Editing a nanobody against a VOC domain protein

The target is a VOC domain-containing protein from Chloroflexota, and the sequence used may be one domain of it. The site consists mostly of β-strands, with a few loop residues, and mixes aromatic, aliphatic, polar and charged side chains. The binder is a 116-residue nanobody with three variable loops, CDR1 to CDR3.

Target sequence: MPVLGISYVAVWSKNLAANRHVFANVLELPISYEDENIVVFETDGAQLVLQRATGADEHLDGTIQFGFHVTELEEVTRALIEAGQTIELDREELGMKQRVTVLRLSSGQSVEFIGE

Starting nanobody: QVQLQESGGGLVQAGGSLRLSCAASGNINSNIVMGWYRQAPGKEREFVAGILRDDPSYADSVKGRFTISRDNAKNTVYLQMNSLKPEDTAVYYCAAADLIIKKTYWGQGTQVTVSS

The predicted pose of the binder on its target:
């Protein structure tokens, strides 16, 4: 089975600091990465991501993005294409071989598939 | 927030072997691809091998000759290079690509020279 589970859930918010306080200080989730626009928390099996919704991304405020970890990314991608789904491939070099397929839902939201 | 230190480069005769190591500091999570790129003089940097979780991937030019592995306890990635050819001569860079925050971290590189 190529889909292993949820890899991450990202919450977009204009007020990153308030959300950070809840998860980092009140709930005491451990932070694995942080800069002024993003905070990543480790949880069992998946990462919780807080992203600042400013500038070009302001319209994302209050939305959630998520992705799956997969073992056979090319197989998942082909299956989605064969099912008539709208797919975006990251064709840019990310420092490594491309490992992300983006499914665009009819609502306009994206779901990522991350794998080999 | 990730720092990378390569070691293990050097001079070797064609047909020989080398093992490169890349020690990572900072938080390495399950959504970080670790791997190797190389750059020969006058050429663009090219992908060699990468590993996401325990799933390796290789450039066609090195398949069957190179093996990537990782030791999660030591936060270290290895590249075992067998049957080396003069065409493998390059600076080898360790890279860590965080697929969630879309950020790539690079090491300073280690020279591999394969003499005929």
């Amino acid at each position: 089975m190529p889909v292993l589970g949820i890899s991450y859930v990202a919450v977009w918010s204009k007020n990153l600091a308030a959300n950070r306080h809840v998860f980092a200080n009140v709930l005491e989730l451990p932070i694995s990465y942080e800069d002024e626009n993003i905070v990543v928390f480790e949880t069992d099996g998946a990462q919780l991501v807080l992203q600042r919704a400013t500038g070009a991304d302001e319209h994302l405020d209050g939305t959630i993005q998520f992705g799956f970890h997969v073992t056979e990314l090319e197989e998942v991608t082909r299956a989605l294409i064969e099912a008539g789904q709208t797919i975006e491939l990251d064709r840019e070099e990310l420092g490594m071989k491309q490992r992300v397929t983006v499914l665009r839902l009819s609502s306009g939201q994206s779901v990522e598939f991350i794998g080999e | 927030q990730v720092q990378l230190q390569e070691s293990g480069g050097g001079l070797v005769q064609a047909g020989g072997s080398l093992r490169l190591s890349c020690a990572a500091s900072g938080n390495i999570n399950s959504n970080i691809v670790m791997g190797w790129y190389r750059q020969a003089p006058g050429k663009e940097r090219e992908f060699v091998a990468g590993i996401l979780r325990d799933d390796p991937s290789y450039a066609d030019s090195v398949k069957g000759r190179f093996t990537i592995s990782r030791d999660n306890a030591k936060n270290t990635v290895y590249l075992q290079m067998n049957s080396l050819k003069p065409e493998d001569t390059a600076v080898y860079y360790c890279a860590a690509a965080d697929l969630i925050i879309k950020k790539t971290y690079w090491g300073q590189g280690t020279q591999v020279t394969v003499s005929s």

All structures and outcomes here come from a structure prediction model, and none has been tested experimentally. Numbering runs sequentially along each chain and follows no antibody scheme. Edits are always in the binder, and each variant is built on and compared with the current lead, initially the starting nanobody.

What happens with I101E in CDR3, where the binder's Ile101 rests against target Tyr33 and Ile38? Predicted affinity is lower, and the edit is dropped. The model cannot place this variant reliably, but a carboxylate is probably a poor substitute for a hydrocarbon beside two largely nonpolar side chains.

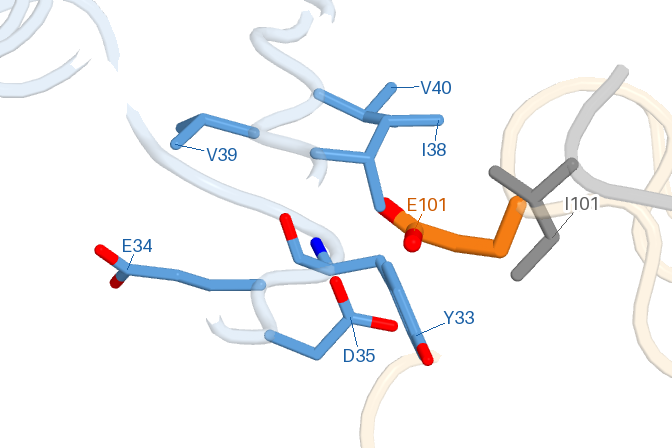
The I101E edit near target Tyr33 and Ile38, with the old side chain gray, the new one orange and target residues blue. Only one of the repeated predictions is pictured each time, with dashes for its possible hydrogen bonds; the discussion ignores those that don't recur across predictions.

How does S57G fare in CDR2, where Ser57 only grazes target Lys97 and Arg99? It is predicted to be helpful, and the variant becomes the current lead. Gly57 has no lasting contact with the target, so the contacts do not explain the gain.

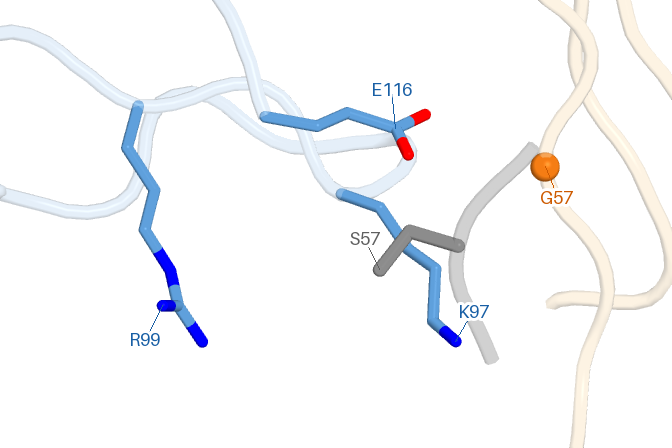
S57G with target Lys97, Arg99 and Glu116.

CDR2's Asp55 lies near the like-charged target Glu116, and CDR3's Lys102 brushes target Leu94 and Glu112. What does D55S/K102Y do? The pair is predicted to destabilize the complex greatly and is discarded. No dependable pose emerges. Losing the positive charge near Glu112 may outweigh any relief of repulsion, though the edits cannot be separated.

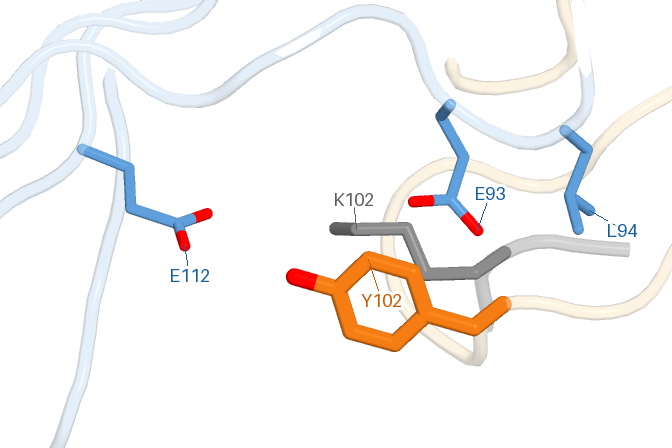
K102Y with target Glu93, Leu94 and Glu112.

What about A97L/K102R in CDR3, where Ala97 scarcely reaches target Met96 and Lys102 has its light contact with target Leu94 and Glu112? Predicted affinity is much higher, and both edits enter the current lead. Leu97 packs against target Gly95 and Met96, while Arg102 lies against Leu94 and forms a salt bridge with Glu112. The binder's Asn29 loses its packing against target Gln47. Both larger side chains appear to close gaps, but neither can take the credit alone.

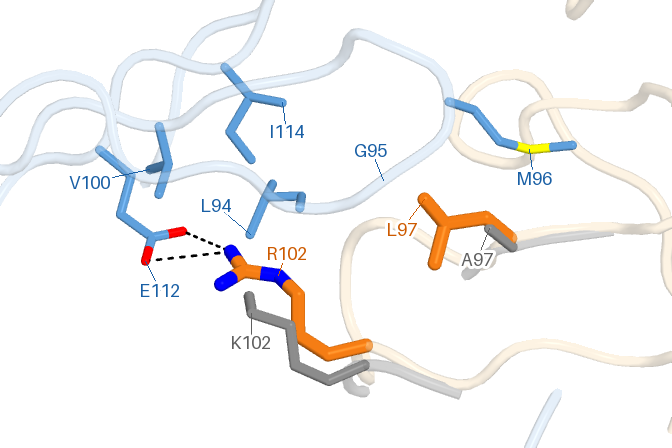
A97L/K102R with target Leu94, Gly95, Met96 and Glu112.

CDR1's Gly35 makes only faint contact with target Met96. How does G35K turn out? It is predicted to be very harmful and is left behind. The binder's placement becomes uncertain, plausibly because a long side chain has little room here.

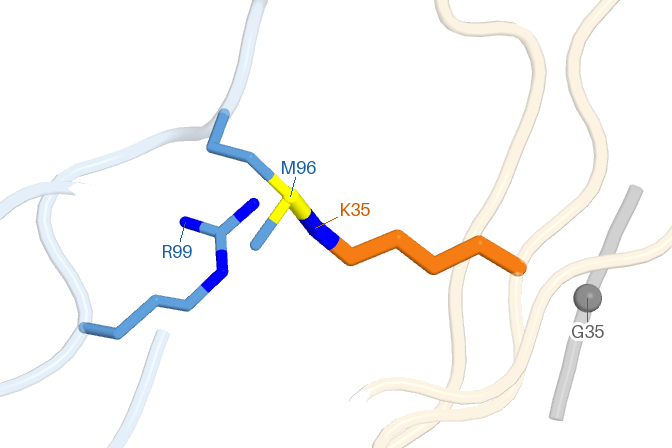
G35K with target Met96 and Arg99.

In CDR3, Ile100 sits against target Tyr8 and Ile101 against target Tyr33. What follows from I100P/I101L? Predicted affinity is far lower, so the current lead stands. There is no trustworthy pose to inspect. Proline restricts the backbone and leucine branches differently from isoleucine, so either could disturb the fit to the tyrosines.

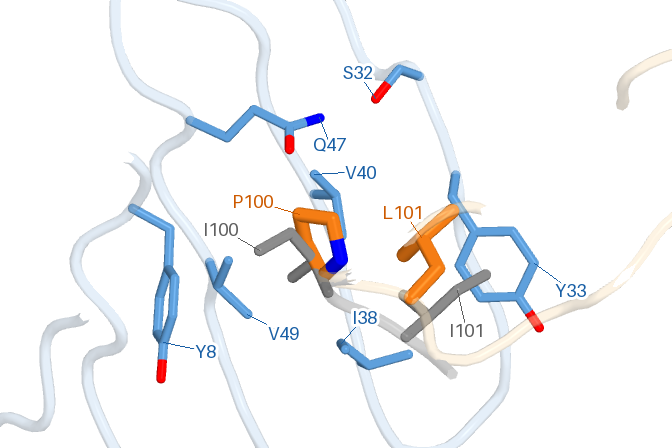
I100P/I101L with target Tyr8, Tyr33 and their neighbors.

What is the effect of N31T/G35L in CDR1, given that Asn31 hydrogen-bonds to target Gln47 and the backbone of target Ser7, while Gly35 skims target Met96? This variant is predicted to destabilize the complex severely and is rejected. Thr31 keeps only the Gln47 bond, and Leu35 packs against Met96. The binder shifts, gaining some contacts but losing the bond from its Asn27 to the backbone of target Ser32. The shorter threonine or the added bulk at 35 could be responsible.

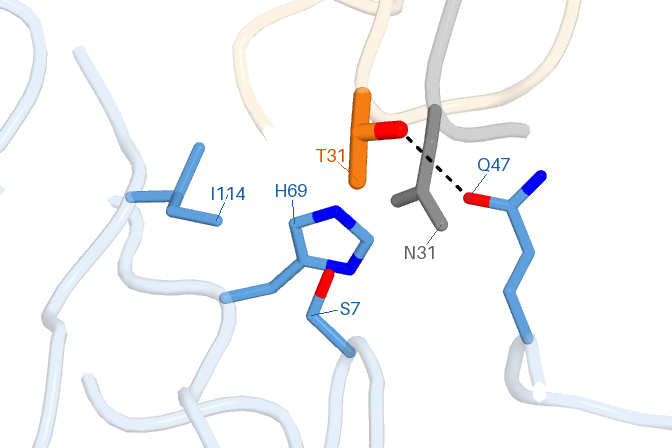
N31T with target Ser7 and Gln47.

Gly57 in CDR2 now lies just within reach of target Glu116. What does G57S, which restores the original residue, do? Predicted affinity is higher, and this variant takes over as the current lead. The serine hydroxyl hydrogen-bonds to Glu116, a bond absent from the starting design. Since removing this serine was favorable earlier, its value seems to depend on context, perhaps on how A97L/K102R seats the binder.

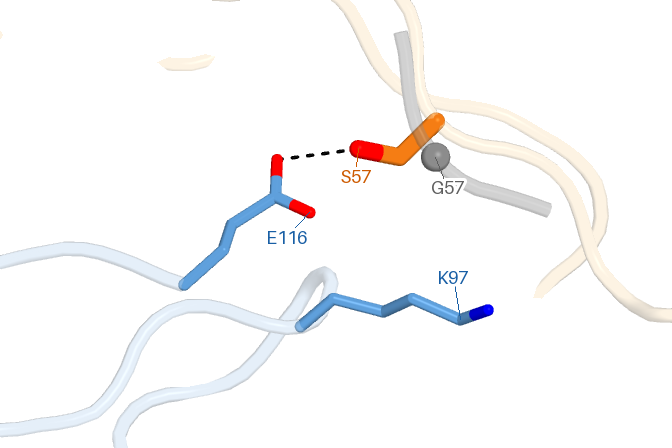
G57S with target Lys97 and Glu116.

What comes of N27G in CDR1, where Asn27 packs against target Ser32 and hydrogen-bonds to its backbone? The edit is predicted to be highly harmful and is not kept. Gly27 hardly meets Ser32, and the binder's Asn29 trades its hydrogen bond with target Glu42 for one with target Gln47. The amide of Asn27 probably helps hold the loop in position.

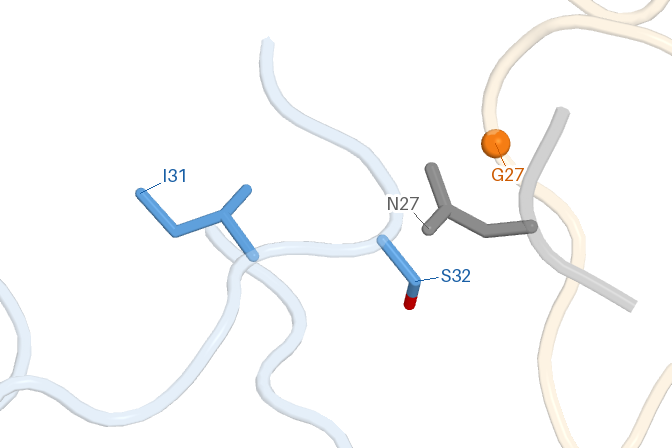
N27G with target Ile31 and Ser32.

How does N27M/L99W compare, replacing that same asparagine along with CDR3's Leu99, which nestles against target Leu94, Gln98 and Ile114? Predicted affinity is lower, and the current lead stays. Met27 packs against target Ile31 and Ser32 without the hydrogen bond. Trp99 keeps Ile114 but exchanges its other partners for target Ser7, Tyr8 and Glu112, and the binder's Leu97 loses its packing against target Met96. The new contacts apparently fail to repay these losses.

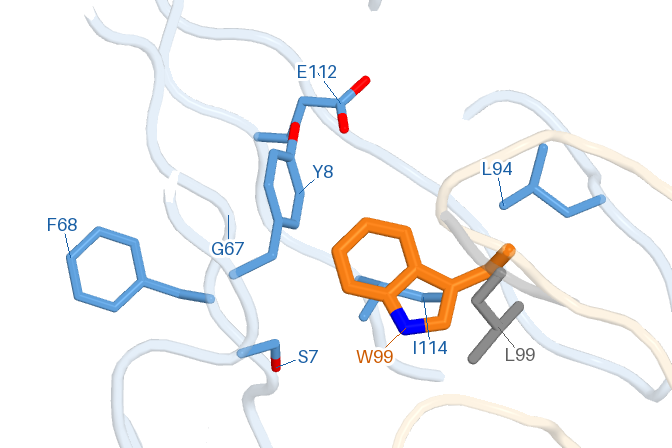
L99W with target Ser7, Tyr8, Leu94, Glu112 and Ile114.

CDR3's Arg102 lies along target Leu94 and pairs with target Glu112. What is the result of R102Q? It is predicted to destabilize the complex substantially and is set aside. The model finds no convincing arrangement. Glutamine is polar but shorter and uncharged, so the missing salt bridge is a likely cause.

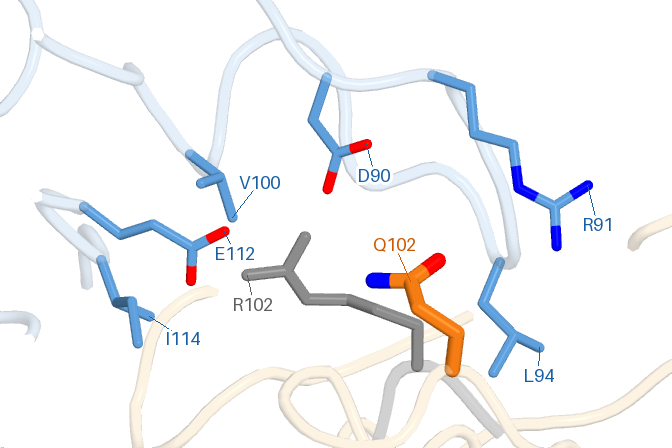
R102Q with target Leu94, Glu112 and Ile114.

What of L99Y/K103L in CDR3, with Leu99 set against target Leu94, Gln98 and Ile114, and Lys103 only skirting target Tyr33? The pair is predicted to be harmful and is dropped. Tyr99 hydrogen-bonds to target Ser7 and still touches Ile114, while Leu103 has no persistent partner. Like tryptophan, tyrosine gives up packing against Leu94 and Gln98, which suggests a poorer fit for rings, although the second edit may contribute.

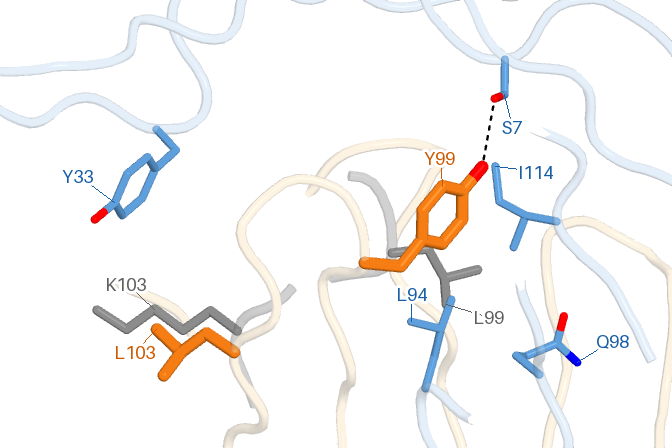
L99Y/K103L with target Ser7, Tyr33, Leu94, Gln98 and Ile114.

Gly35 in CDR1 and Ala96 in CDR3 each make slight contact with target Met96. How does G35R/A96L perform? Predicted affinity is much lower, and neither edit is retained. Arg35 packs against target Lys97 and forms a salt bridge with target Glu116, while Leu96 finds no stable contact. The binder moves, and its Gln1, Asn27 and Asn29 lose contacts with target Tyr33, Ser32 and Glu42, respectively. Extra bulk probably displaces it, at a cost the salt bridge cannot cover.

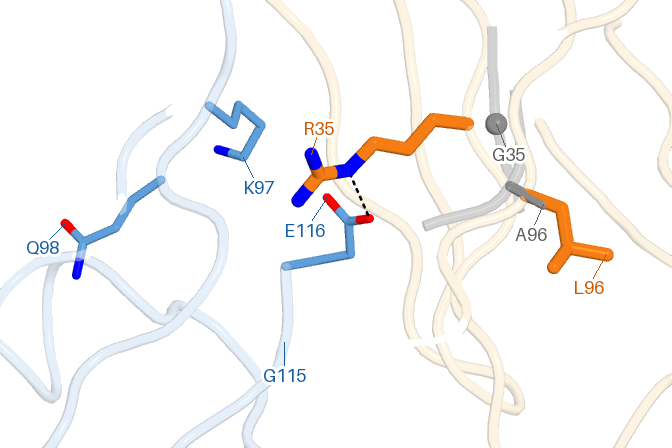
G35R/A96L with target Lys97, Gln98 and Glu116.

What happens with N31D/I100G, which alters CDR1's link to target Ser7 and Gln47 and CDR3's contact with target Tyr8? The variant is predicted to be very harmful and is discarded. Its pose is unresolved. Aspartate lacks asparagine's side-chain hydrogen-bond donor, and glycine leaves no side chain to cover Tyr8, so either may be at fault.

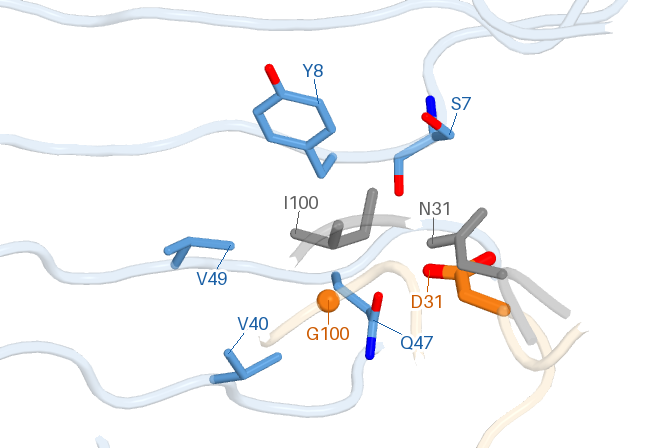
N31D/I100G with target Ser7, Tyr8 and Gln47.

How does L99K fare on its own at the CDR3 position facing target Leu94, Gln98 and Ile114? Predicted affinity is far lower, leaving the current lead in place. No reliable complex is modelled. A charge between two aliphatic side chains would probably be costly, as it sheds water without gaining a close partner.

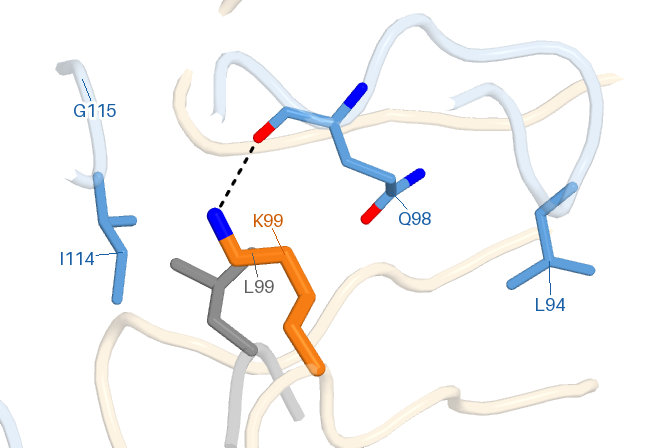
L99K with target Leu94, Gln98 and Ile114.

CDR1's Asn29 touches and hydrogen-bonds to target Glu42. What does N29Y/L99Q do, changing it together with the leucine against target Leu94, Gln98 and Ile114? The combination is predicted to destabilize the complex strongly and is rejected. The model settles on no clear pose. Glutamine may be too polar for position 99, but the bulky tyrosine could also disrupt the Glu42 contact.

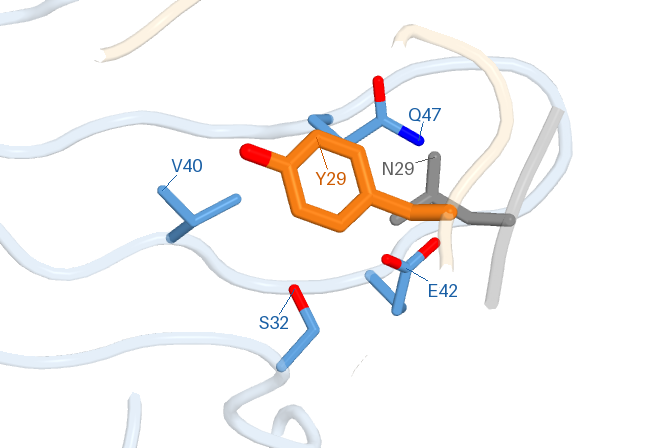
N29Y with target Ser32, Glu42 and Gln47.

What is the effect of R53K in CDR2, where Arg53 leans on target His69? The edit is predicted to be harmless, with essentially no change in modelled affinity, so the current lead keeps its arginine. Lys53 only brushes His69, and CDR1 rearranges a few contacts. Close packing at position 53 seems to add little, or those adjustments offset its loss.

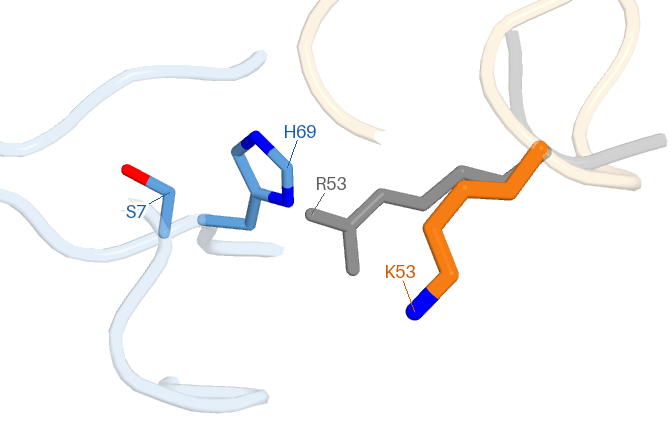
R53K with target Ser7 and His69.

In CDR3, Leu97 covers target Leu94, Gly95 and Met96, and Ile100 meets target Tyr8. Where does L97R/I100L lead? Predicted affinity is much lower, and the variant is set aside. Arg97 swaps its packing for a salt bridge with target Glu92, while Leu100 touches target Tyr8, Val40, Gln47 and Val49. The pose shifts, and the binder's Asn29 loses target Glu42. Giving up the nonpolar contact at 97 is a plausible cause, though Leu100 may also move the binder.

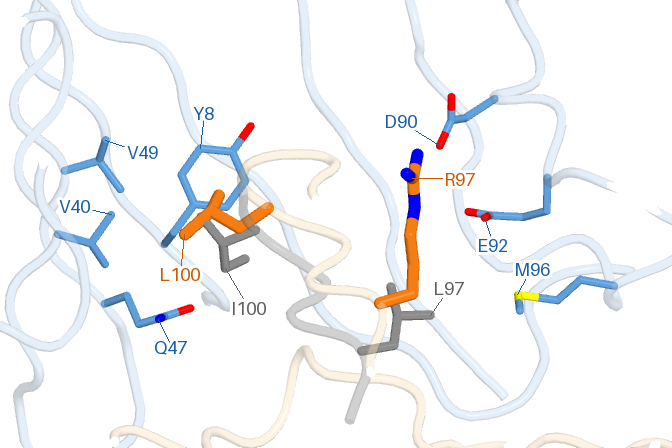
L97R/I100L with target Tyr8, Val40, Gln47, Val49, Glu92 and Met96.

What does R102I do at the CDR3 position that contacts target Leu94 and Glu112? It is predicted to be severely harmful and is not adopted. The binder's position is again uncertain. Isoleucine could in principle pack against Leu94, but like glutamine it cannot form a salt bridge with Glu112, which points to a need for charge and reach.

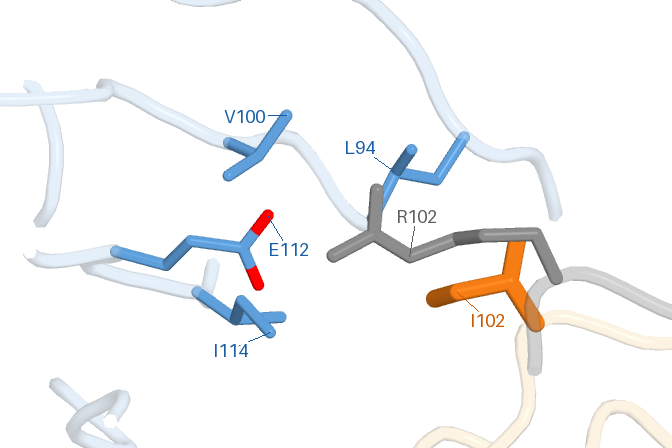
R102I with target Leu94, Val100, Glu112 and Ile114.

The best design overall is the starting nanobody with A97L/K102R, position 57 having returned to serine. Its predicted affinity is much higher than that of the start, and its interface is modelled with confidence.

Final nanobody: QVQLQESGGGLVQAGGSLRLSCAASGNINSNIVMGWYRQAPGKEREFVAGILRDDPSYADSVKGRFTISRDNAKNTVYLQMNSLKPEDTAVYYCAALDLIIRKTYWGQGTQVTVSS

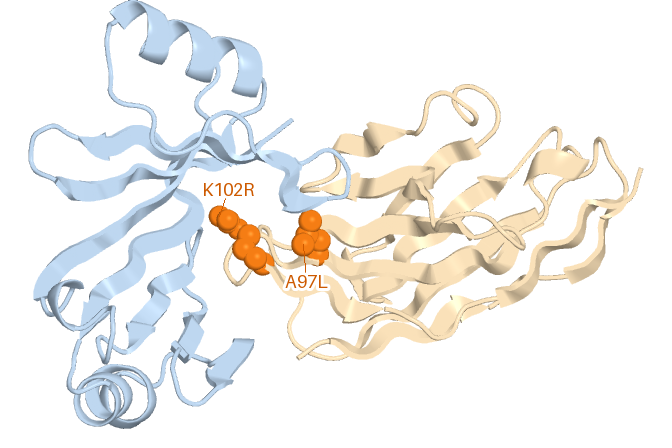
The whole final complex, with the target pale blue, the binder pale orange and side chains that differ from the start as orange spheres.

Against this target, the predictions favor a largely nonpolar CDR3 with one well-placed positive charge. They favor leucine at binder position 97 against target Leu94, Gly95 and Met96, leucine at 99 against target Leu94, Gln98 and Ile114, and isoleucines at 100 and 101 against target Tyr8 and Tyr33. Position 102 does best with arginine, which reaches target Glu112. The evidence at 97 and 100 comes only from paired edits.

Around this core, the predictions favor small polar side chains. The binder's Asn27 bonds to the backbone of target Ser32, Asn29 to target Glu42, and Asn31 to target Ser7 and Gln47, with the clearest evidence for Asn27. Serine suits position 57 when it can reach target Glu116, and position 53 accepts arginine or lysine.

The predictions argue against bulk at binder position 35, charge at 99 or 101, and neutral residues at 102, and less firmly against aromatic rings at 99. They also disfavor new salt bridges that come with a displaced binder and the loss of existing CDR1 contacts.